The starting design is an antibody Fv modelled against a bacterial EthD family reductase, where it sits along an acidic helix and the loop leading into it.

Target: MTNDEGRTNSTFVIRPLSFVKTQMLKVISLLKRRDDMSREEFYNWAMEHGERGKNIPTLKQYRINVARLDEPEAAFDAISEMWFDDVAAFDAGFATEVGKAAREDAMAHCSQRVHVRVEENILK

Starting design: VH: QVQLVQSGAEVKKPGSSVKVSCKASGGSFSKYYYSWVRQAPGQGLEWMGGINVKYDRTNYAQKFQGRVTITADESTSTAYMELSSLRSEDTAVYYCARGLDSTSSAVFAVWGQGTTVTVSS VL: QSVLTQPPSVSEAPRQRVTISCSGSSSNFRFLLVNWYQQLPGKAPKLLIYYNNQRASGVSDRFSGSKSGTSASLAISGLQSEDEADYYCAALLSSSRENVFGGGTQLTVL

The predicted pose of the binder on its target:
């Protein structure tokens, strides 16, 4: 939709691209380790899991936040942030062999896995 | 004041077994992971395995798999390491060590005094 | 073929600073949590540093740990004769689920 580029006078009005209004899909995952894993075992797994999962073809940005190791009773052991262009990109990414393997790997190492698709609001 | 007190020195013949004990004082025995680490004369430290007491779950270094058995007795706050089919190469000081906290298996925060095991004919 | 490689020995003058390195051959080294132990002659090992850079309770702030993608380092400042010891790095390996120690470094204070 390029209404503003309608051809008036040769003045090129650079409409701010709708980057402010075009939001990527952001998915947050909350992960809790299995009871038979130590924090160090889960930490090591989480980092290697992230290194494999970053190769999901449609994944645009990826952060894995592991709970501070000096806080042994954190509510979750890791929080991941994933960005996709949209829901279709998310679905396509997890339909790939890399994406399916990543999901299965997470299911095998976590006692709890919660996904939330979020509206990100940056307030400062 | 947490202490790990190990059983006394042992002299063993090749082919026999040795069982070393590690008594924890200071309470909360079942909260921790206990590891066994050995050191041959003039050599470095070698992890043998450990036990999560709460879940009664063991992990062993592949080198010792099949020869080492690690157990714990909550009623006496004592961990044990048994090494079978002893060879002269098993002559070493054997240490027990307690984890950092209830969720750690990789940080050896408190160490016993060591138990010398000599294997000779 | 040690998984964690340390120099066999280092030396430095009193009151100076020394570093002891610990390196791994695996590309996964950058994710390892490295711990450091001091072993005085005839004594059991003692935890100095855990999780790369966390100082154990009661350990002097002359000891510090750091980690890069290819190596970890233990630094000792203000060297004293009492620091003469063997120093070991250690880490839990994810693939084997084994704890491993480096070969150890003998520190001499000259």

Binder residues carry H: or L: for the heavy or light chain, and target residues have no prefix. Numbering is sequential along each chain. Every structure and binding effect described here is computed, not measured.

CDR-H3 meets the start of the helix, with H:D101 and H:T103 against R39, and H:S104, H:S105 and H:A106 around S38 and E40. The light chain follows the helix onward. CDR-L3 covers E41, N44 and E48, while CDR-L1 reaches M47 and E51. L:L33 and L:Y51 lie between E40 and L69, which belongs to a neighbouring loop.

Our model estimates that L:L92→G greatly diminishes binding. The CDR-L3 leucine packs against E40 and E41 and makes a backbone hydrogen bond to N44, whereas the mutant cannot be placed with confidence. Glycine could still make that bond, so the likelier causes are lost packing and a more flexible loop.

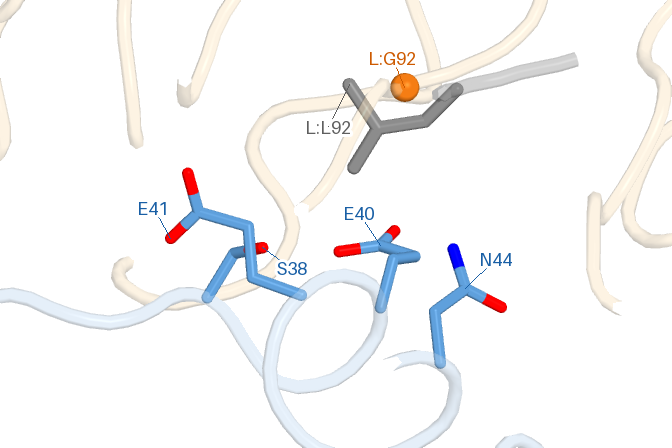
L:L92→G is shown with target S38, E40, E41 and N44, with the old side chain gray, the new one orange and target residues blue. Each close-up shows one of several predicted models, with close polar atoms joined by dashes; only those that persist from model to model count as bonds in the text.

Mutant H:S104→G behaves in the prediction as a severely compromised binder. The serine in CDR-H3 hydrogen-bonds to E40, and with glycine no reliable pose emerges. A hydroxyl is a good partner for a carboxylate, and removing it plausibly weakens an anchor for the loop.

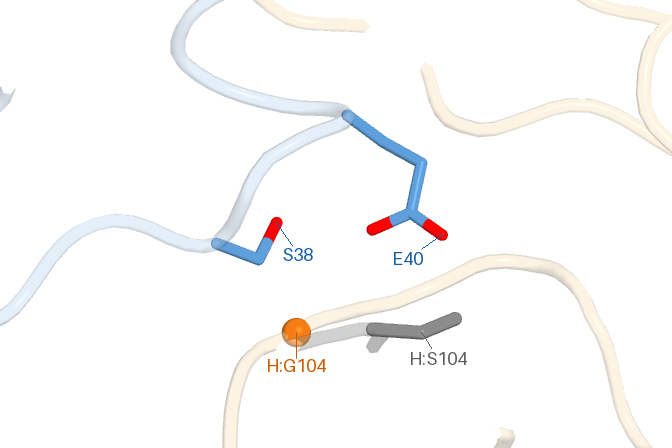
H:S104→G is laid onto the earlier design's pose beside target S38 and E40.

H:S104→H is evaluated for its effect on binding, and the computed call is strongly unfavorable. Again the serine's bond to E40 gives way to an uncertain pose. Histidine can donate a hydrogen bond, but its ring is much larger. Taken with the glycine result, this suggests that the position needs both a donor and a small size.

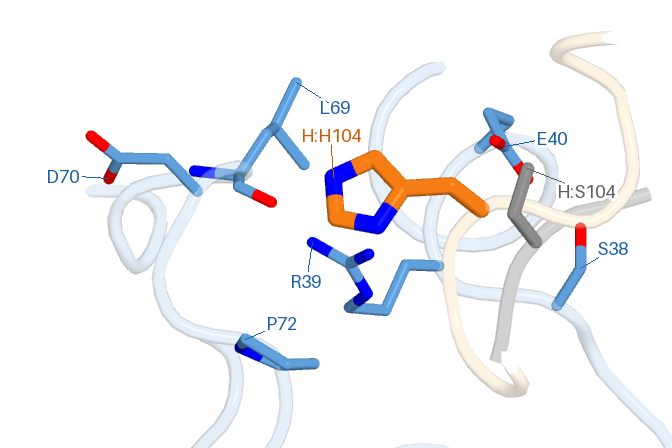
H:S104→H is laid onto the earlier design's pose among target S38, R39, E40, L69, D70 and P72.

Following L:F31→A, the Fv is predicted to bind about as strongly as before. The CDR-L1 phenylalanine rests on M47 and E51, while alanine contacts N44, M47 and E48. Shifting along the helix may make up for the missing ring. The starting design remains the running best.

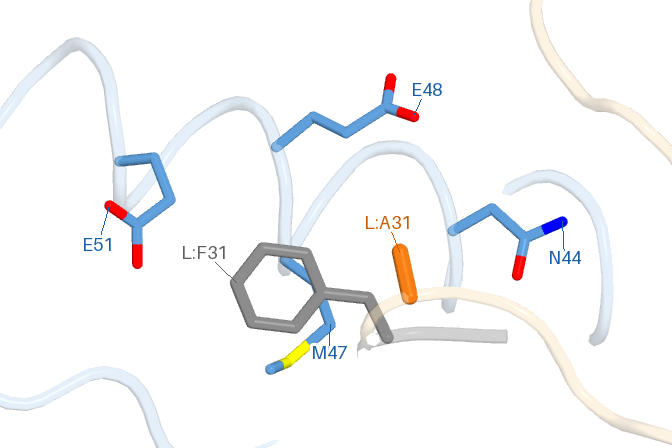
L:F31→A is shown with target N44, M47, E48 and E51.

With H:S105→L, the modelled hold on the target loosens sharply. This CDR-H3 serine hydrogen-bonds to S38 and, through a backbone bond, to E40. The leucine mutant has no dependable placement. A bulky nonpolar side chain cannot replace the hydroxyl and probably crowds the polar start of the helix.

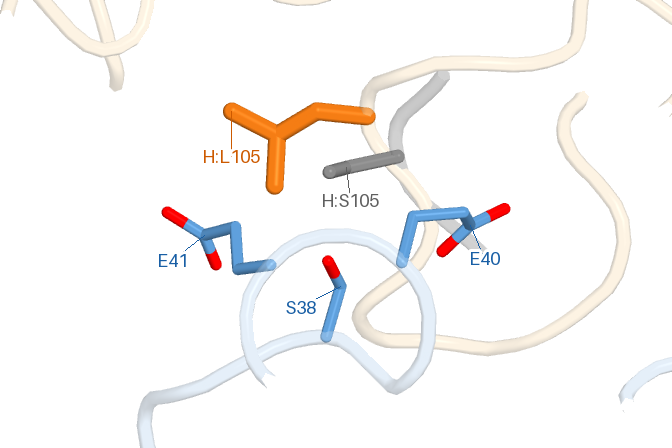
H:S105→L is shown with target S38, E40 and E41.

Under L:S94→D, interaction with the target is expected to be heavily disfavored. The CDR-L3 serine lies against N44 and hydrogen-bonds to E48, but the model finds no convincing arrangement with aspartate. The substitution replaces a donor with a negative charge next to a glutamate, so repulsion is a reasonable explanation.

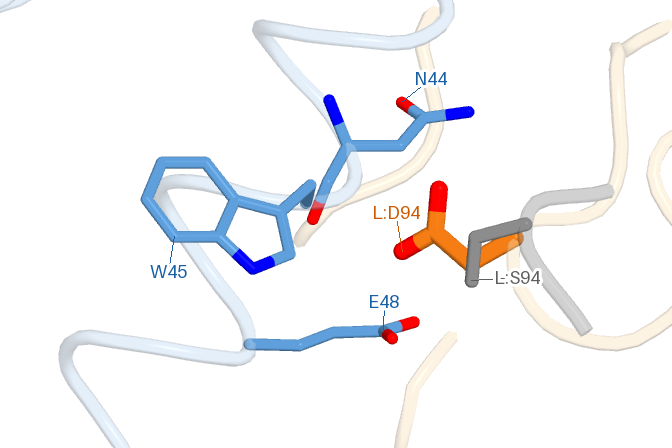
L:S94→D is laid onto the earlier design's pose near target N44, W45 and E48.

Our model estimates that L:Q54→L boosts binding. The glutamine in CDR-L2 has no consistent target contact, whereas leucine packs against D70. Even a charged residue offers backbone and side-chain carbon to pack on, and the gain may come from extending the interface over this loop. The mutant becomes the running best.

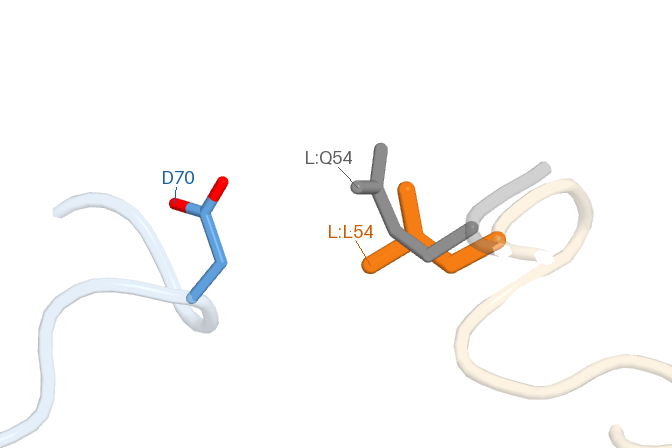
L:Q54→L is shown with target D70.

Mutant H:Y33→R behaves as an improved binder in the calculation. The CDR-H1 tyrosine makes no lasting contact, while arginine reaches S38. In CDR-H2, H:Y55 now packs on D35 and D36, and H:R57 comes near the like-charged R34. Meanwhile L:R97 moves away from R34 and loses its hydrogen bond to the D36 backbone and its salt bridge with E41.

A long, positive side chain plausibly suits this aspartate-bearing loop, though the benefit could lie in the wider rearrangement. H:R33 joins L:L54 in the running best.

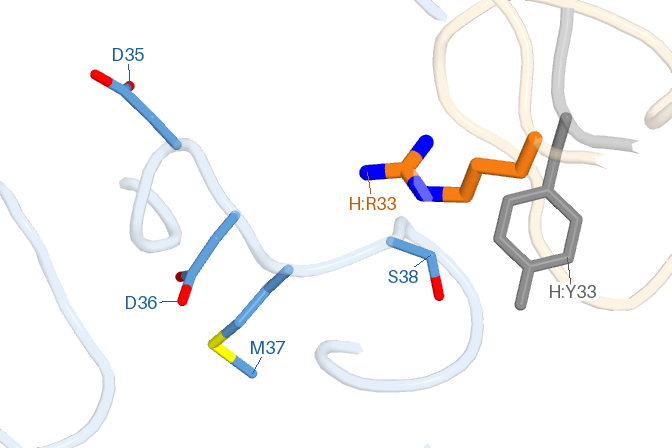
H:Y33→R is shown with target D35, D36, M37 and S38.

H:T103→S is evaluated next, and the predicted effect on binding is neutral. The CDR-H3 threonine packs on target R33 and R39 and forms a backbone-to-backbone hydrogen bond with R39. Serine keeps the R39 contacts and hydrogen-bonds to target R33 instead of packing on it, while L:R97 regains its salt bridge with E41. The methyl group appears dispensable, but with no clear gain, threonine stays.

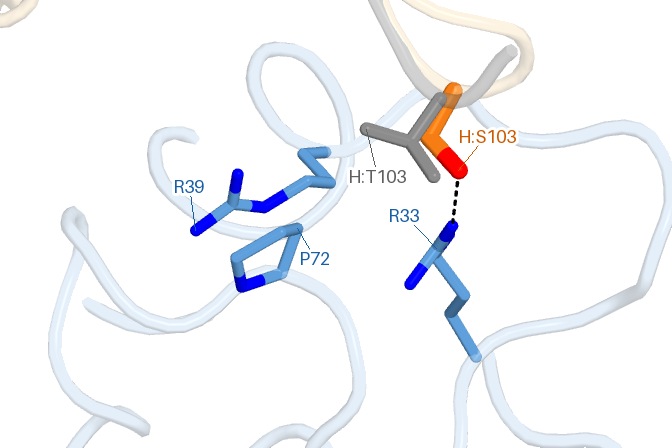
H:T103→S is shown with target R33, R39 and P72.

Following L:N28→R and L:R30→E together, predicted binding is about as strong as before. In CDR-L1, the asparagine's hydrogen bond to E48 becomes an arginine salt bridge with added packing. At the other position, L:R30 pairs with E51 but lies near the target's positive K54, and glutamate makes no persistent contact. Gain and loss may cancel, although the substitutions are not tested separately. Neither is kept.

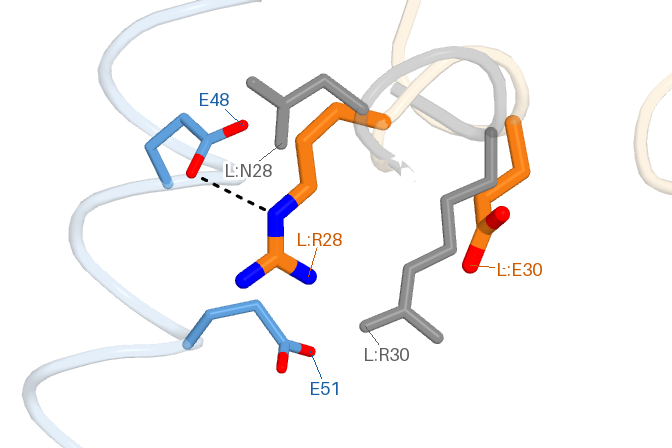
L:N28→R and L:R30→E are shown with target E48 and E51.

With L:F31→W and L:S94→N, the computed hold on the target is essentially unchanged. Tryptophan keeps the phenylalanine's contact with M47 but not with E51. Asparagine preserves the serine's packing on N44 and hydrogen bond to E48, and also packs against E48. Compared with the aspartate mutant, this suggests that L:94 accepts a slightly larger residue if it is a neutral donor. The running best stands.

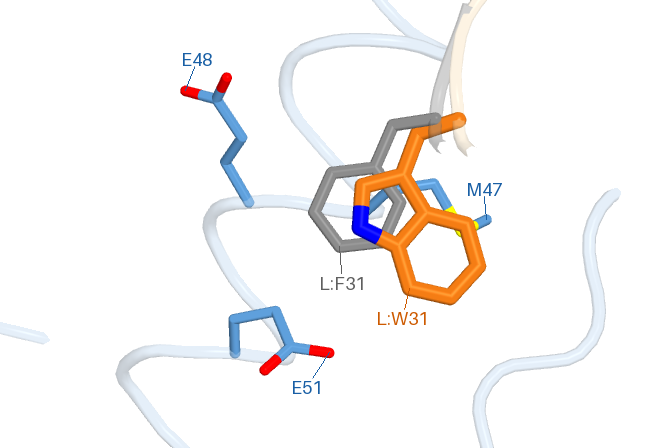
L:F31→W, from the mutant that also carries L:S94→N, is shown with target M47, E48 and E51.

Under L:F31→W combined with L:L93→S, interaction with the target is predicted to be favored. Here tryptophan retains the packing on M47 and E51, and adds both packing and a backbone hydrogen bond with Y43. In CDR-L3, L:93 only grazes N44 as either leucine or serine, and L:S94 stops packing on N44.

The broad indole ring may cover the helix better, but it brings no gain when paired with L:S94→N, and L:L93→S is never tested alone. Credit therefore belongs to the pair, and both enter the running best.

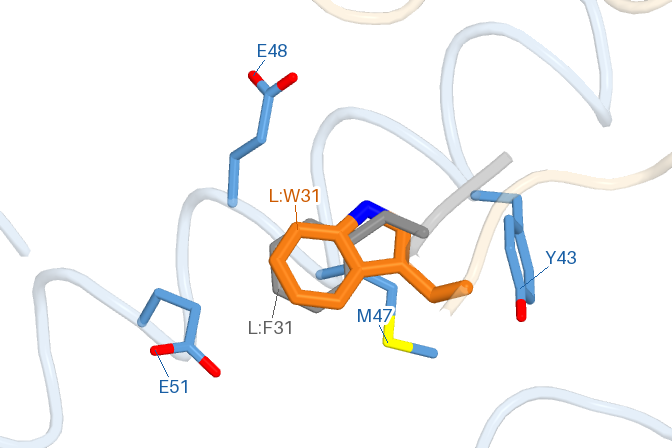
L:F31→W, from the mutant that also carries L:L93→S, is shown with target Y43, M47, E48 and E51.

Our model estimates that L:Y51→F diminishes binding. The CDR-L2 ring still packs on E40 and L69, but its hydrogen bond to E40 goes with the hydroxyl, and L:W31 loses its contacts with Y43. New contacts from H:A106 and L:L33 to E40, and from L:S94 to N44, evidently do not compensate. E40 seems to need a polar partner here as well as cover, and tyrosine is retained.

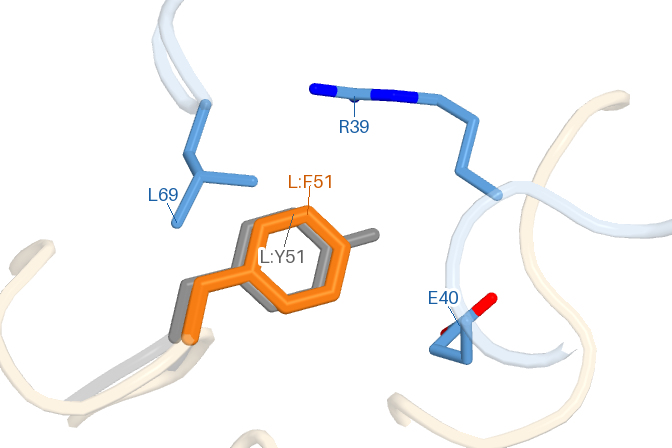
L:Y51→F is shown with target R39, E40 and L69.

The mutant with H:Y55→R and H:S105→P behaves as a badly compromised binder in the model. Where tyrosine packs on D35 and D36, arginine keeps the D36 packing and hydrogen-bonds to the D35 backbone. Proline rests on S38 but loses the serine's hydrogen bonds to S38 and E40. H:R33 also leaves S38, although H:A106 and L:L33 gain contacts with E40.

Proline has neither a hydroxyl nor a backbone NH, and the earlier leucine result makes H:105 the likelier cause. The arginine's own effect remains unknown, and neither substitution is kept.

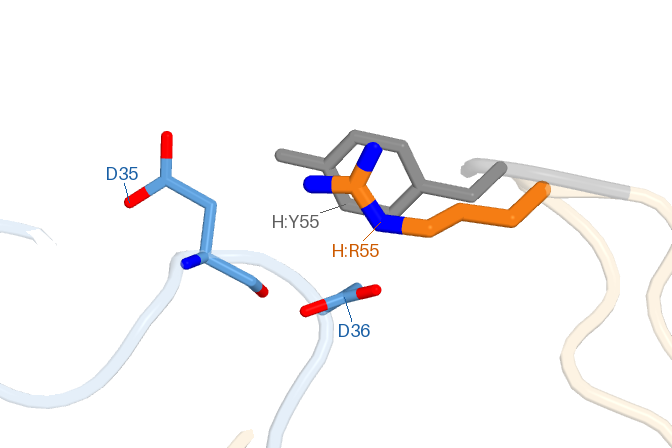
H:Y55→R, from the mutant that also carries H:S105→P, is shown with target D35 and D36.

H:T103→K is evaluated for binding, and the computed call is neutral. Lysine keeps the threonine's packing on target R33 and R39 and the backbone bond with R39, and adds a hydrogen bond to the P72 backbone. R39 also gains a salt bridge from H:D101 and a hydrogen bond from L:Y51. Against this, both the lysine and H:R33 sit near the positive target R33, and L:W31 stops packing on Y43.

Since threonine, serine and lysine fare alike, the shared hold on R39 probably matters more than the side chain. Threonine stays.

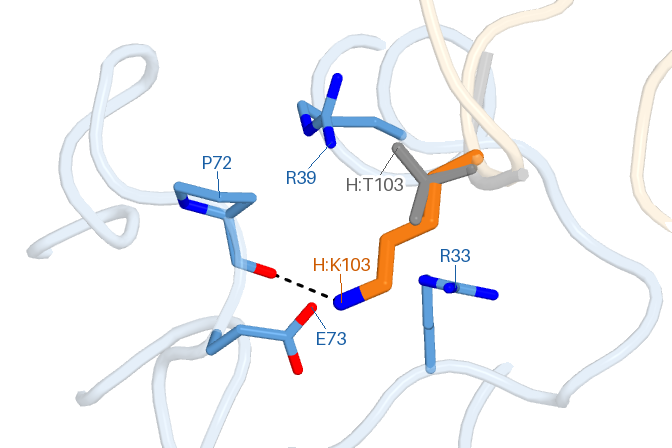
H:T103→K is shown with target R33, R39, P72 and E73.

Following H:A106→P, the Fv is expected to bind far more weakly. Alanine packs against E40, and the proline mutant yields no trustworthy pose. Proline restricts the backbone and removes its NH, which could disturb the stretch of CDR-H3 that surrounds E40. Alanine is retained.

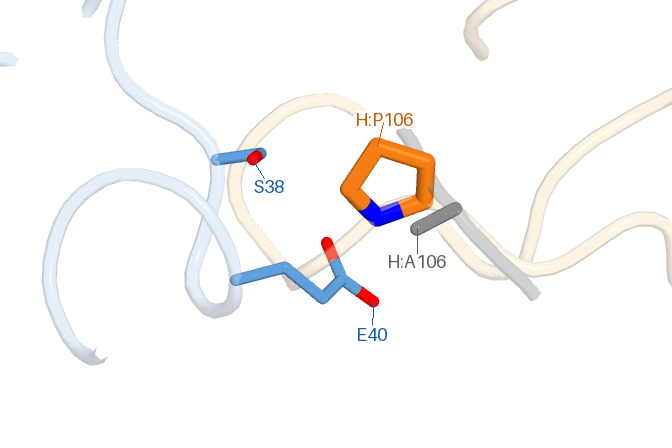
H:A106→P is laid onto the earlier design's pose beside target S38 and E40.

The best design overall carries H:Y33→R, L:F31→W, L:Q54→L and L:L93→S. It is predicted to bind far better than the start, with a confidently modelled interface. In that model, H:R33 hydrogen-bonds to the backbone of D36 and M37, H:R57 forms a salt bridge with D36, and L:L54 packs on L69 as well as D70.

Final design: VH: QVQLVQSGAEVKKPGSSVKVSCKASGGSFSKYRYSWVRQAPGQGLEWMGGINVKYDRTNYAQKFQGRVTITADESTSTAYMELSSLRSEDTAVYYCARGLDSTSSAVFAVWGQGTTVTVSS VL: QSVLTQPPSVSEAPRQRVTISCSGSSSNFRWLLVNWYQQLPGKAPKLLIYYNNLRASGVSDRFSGSKSGTSASLAISGLQSEDEADYYCAALSSSSRENVFGGGTQLTVL

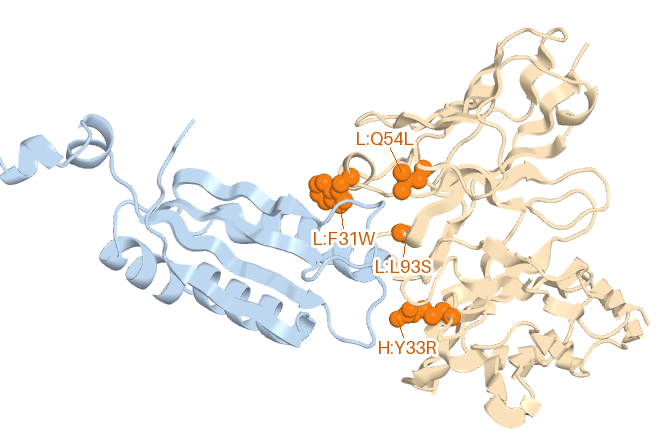
The whole final complex is shown with the target pale blue, the binder pale orange and the side chains that differ from the start as orange spheres.

The predictions favor a binder centred on E40 and its neighbours at the start of the helix. That centre wants small hydroxyl side chains at H:104 and H:105, alanine at H:106, tyrosine with its hydroxyl at L:51, and leucine packing at L:92. E48 suits a neutral hydrogen-bond donor at L:94, while H:103 tolerates varied side chains that keep the backbone bond to R39.

The predicted gains lie around this centre: arginine at H:33 facing the D35–S38 loop, leucine at L:54 over L69 and D70, and tryptophan at L:31 across Y43, M47 and E51, supported only in combination with serine at L:93. The predictions argue against glycine at L:92 or H:104, bulk at H:104 or H:105, proline at H:106 and probably H:105, and a negative charge at L:94 facing E48.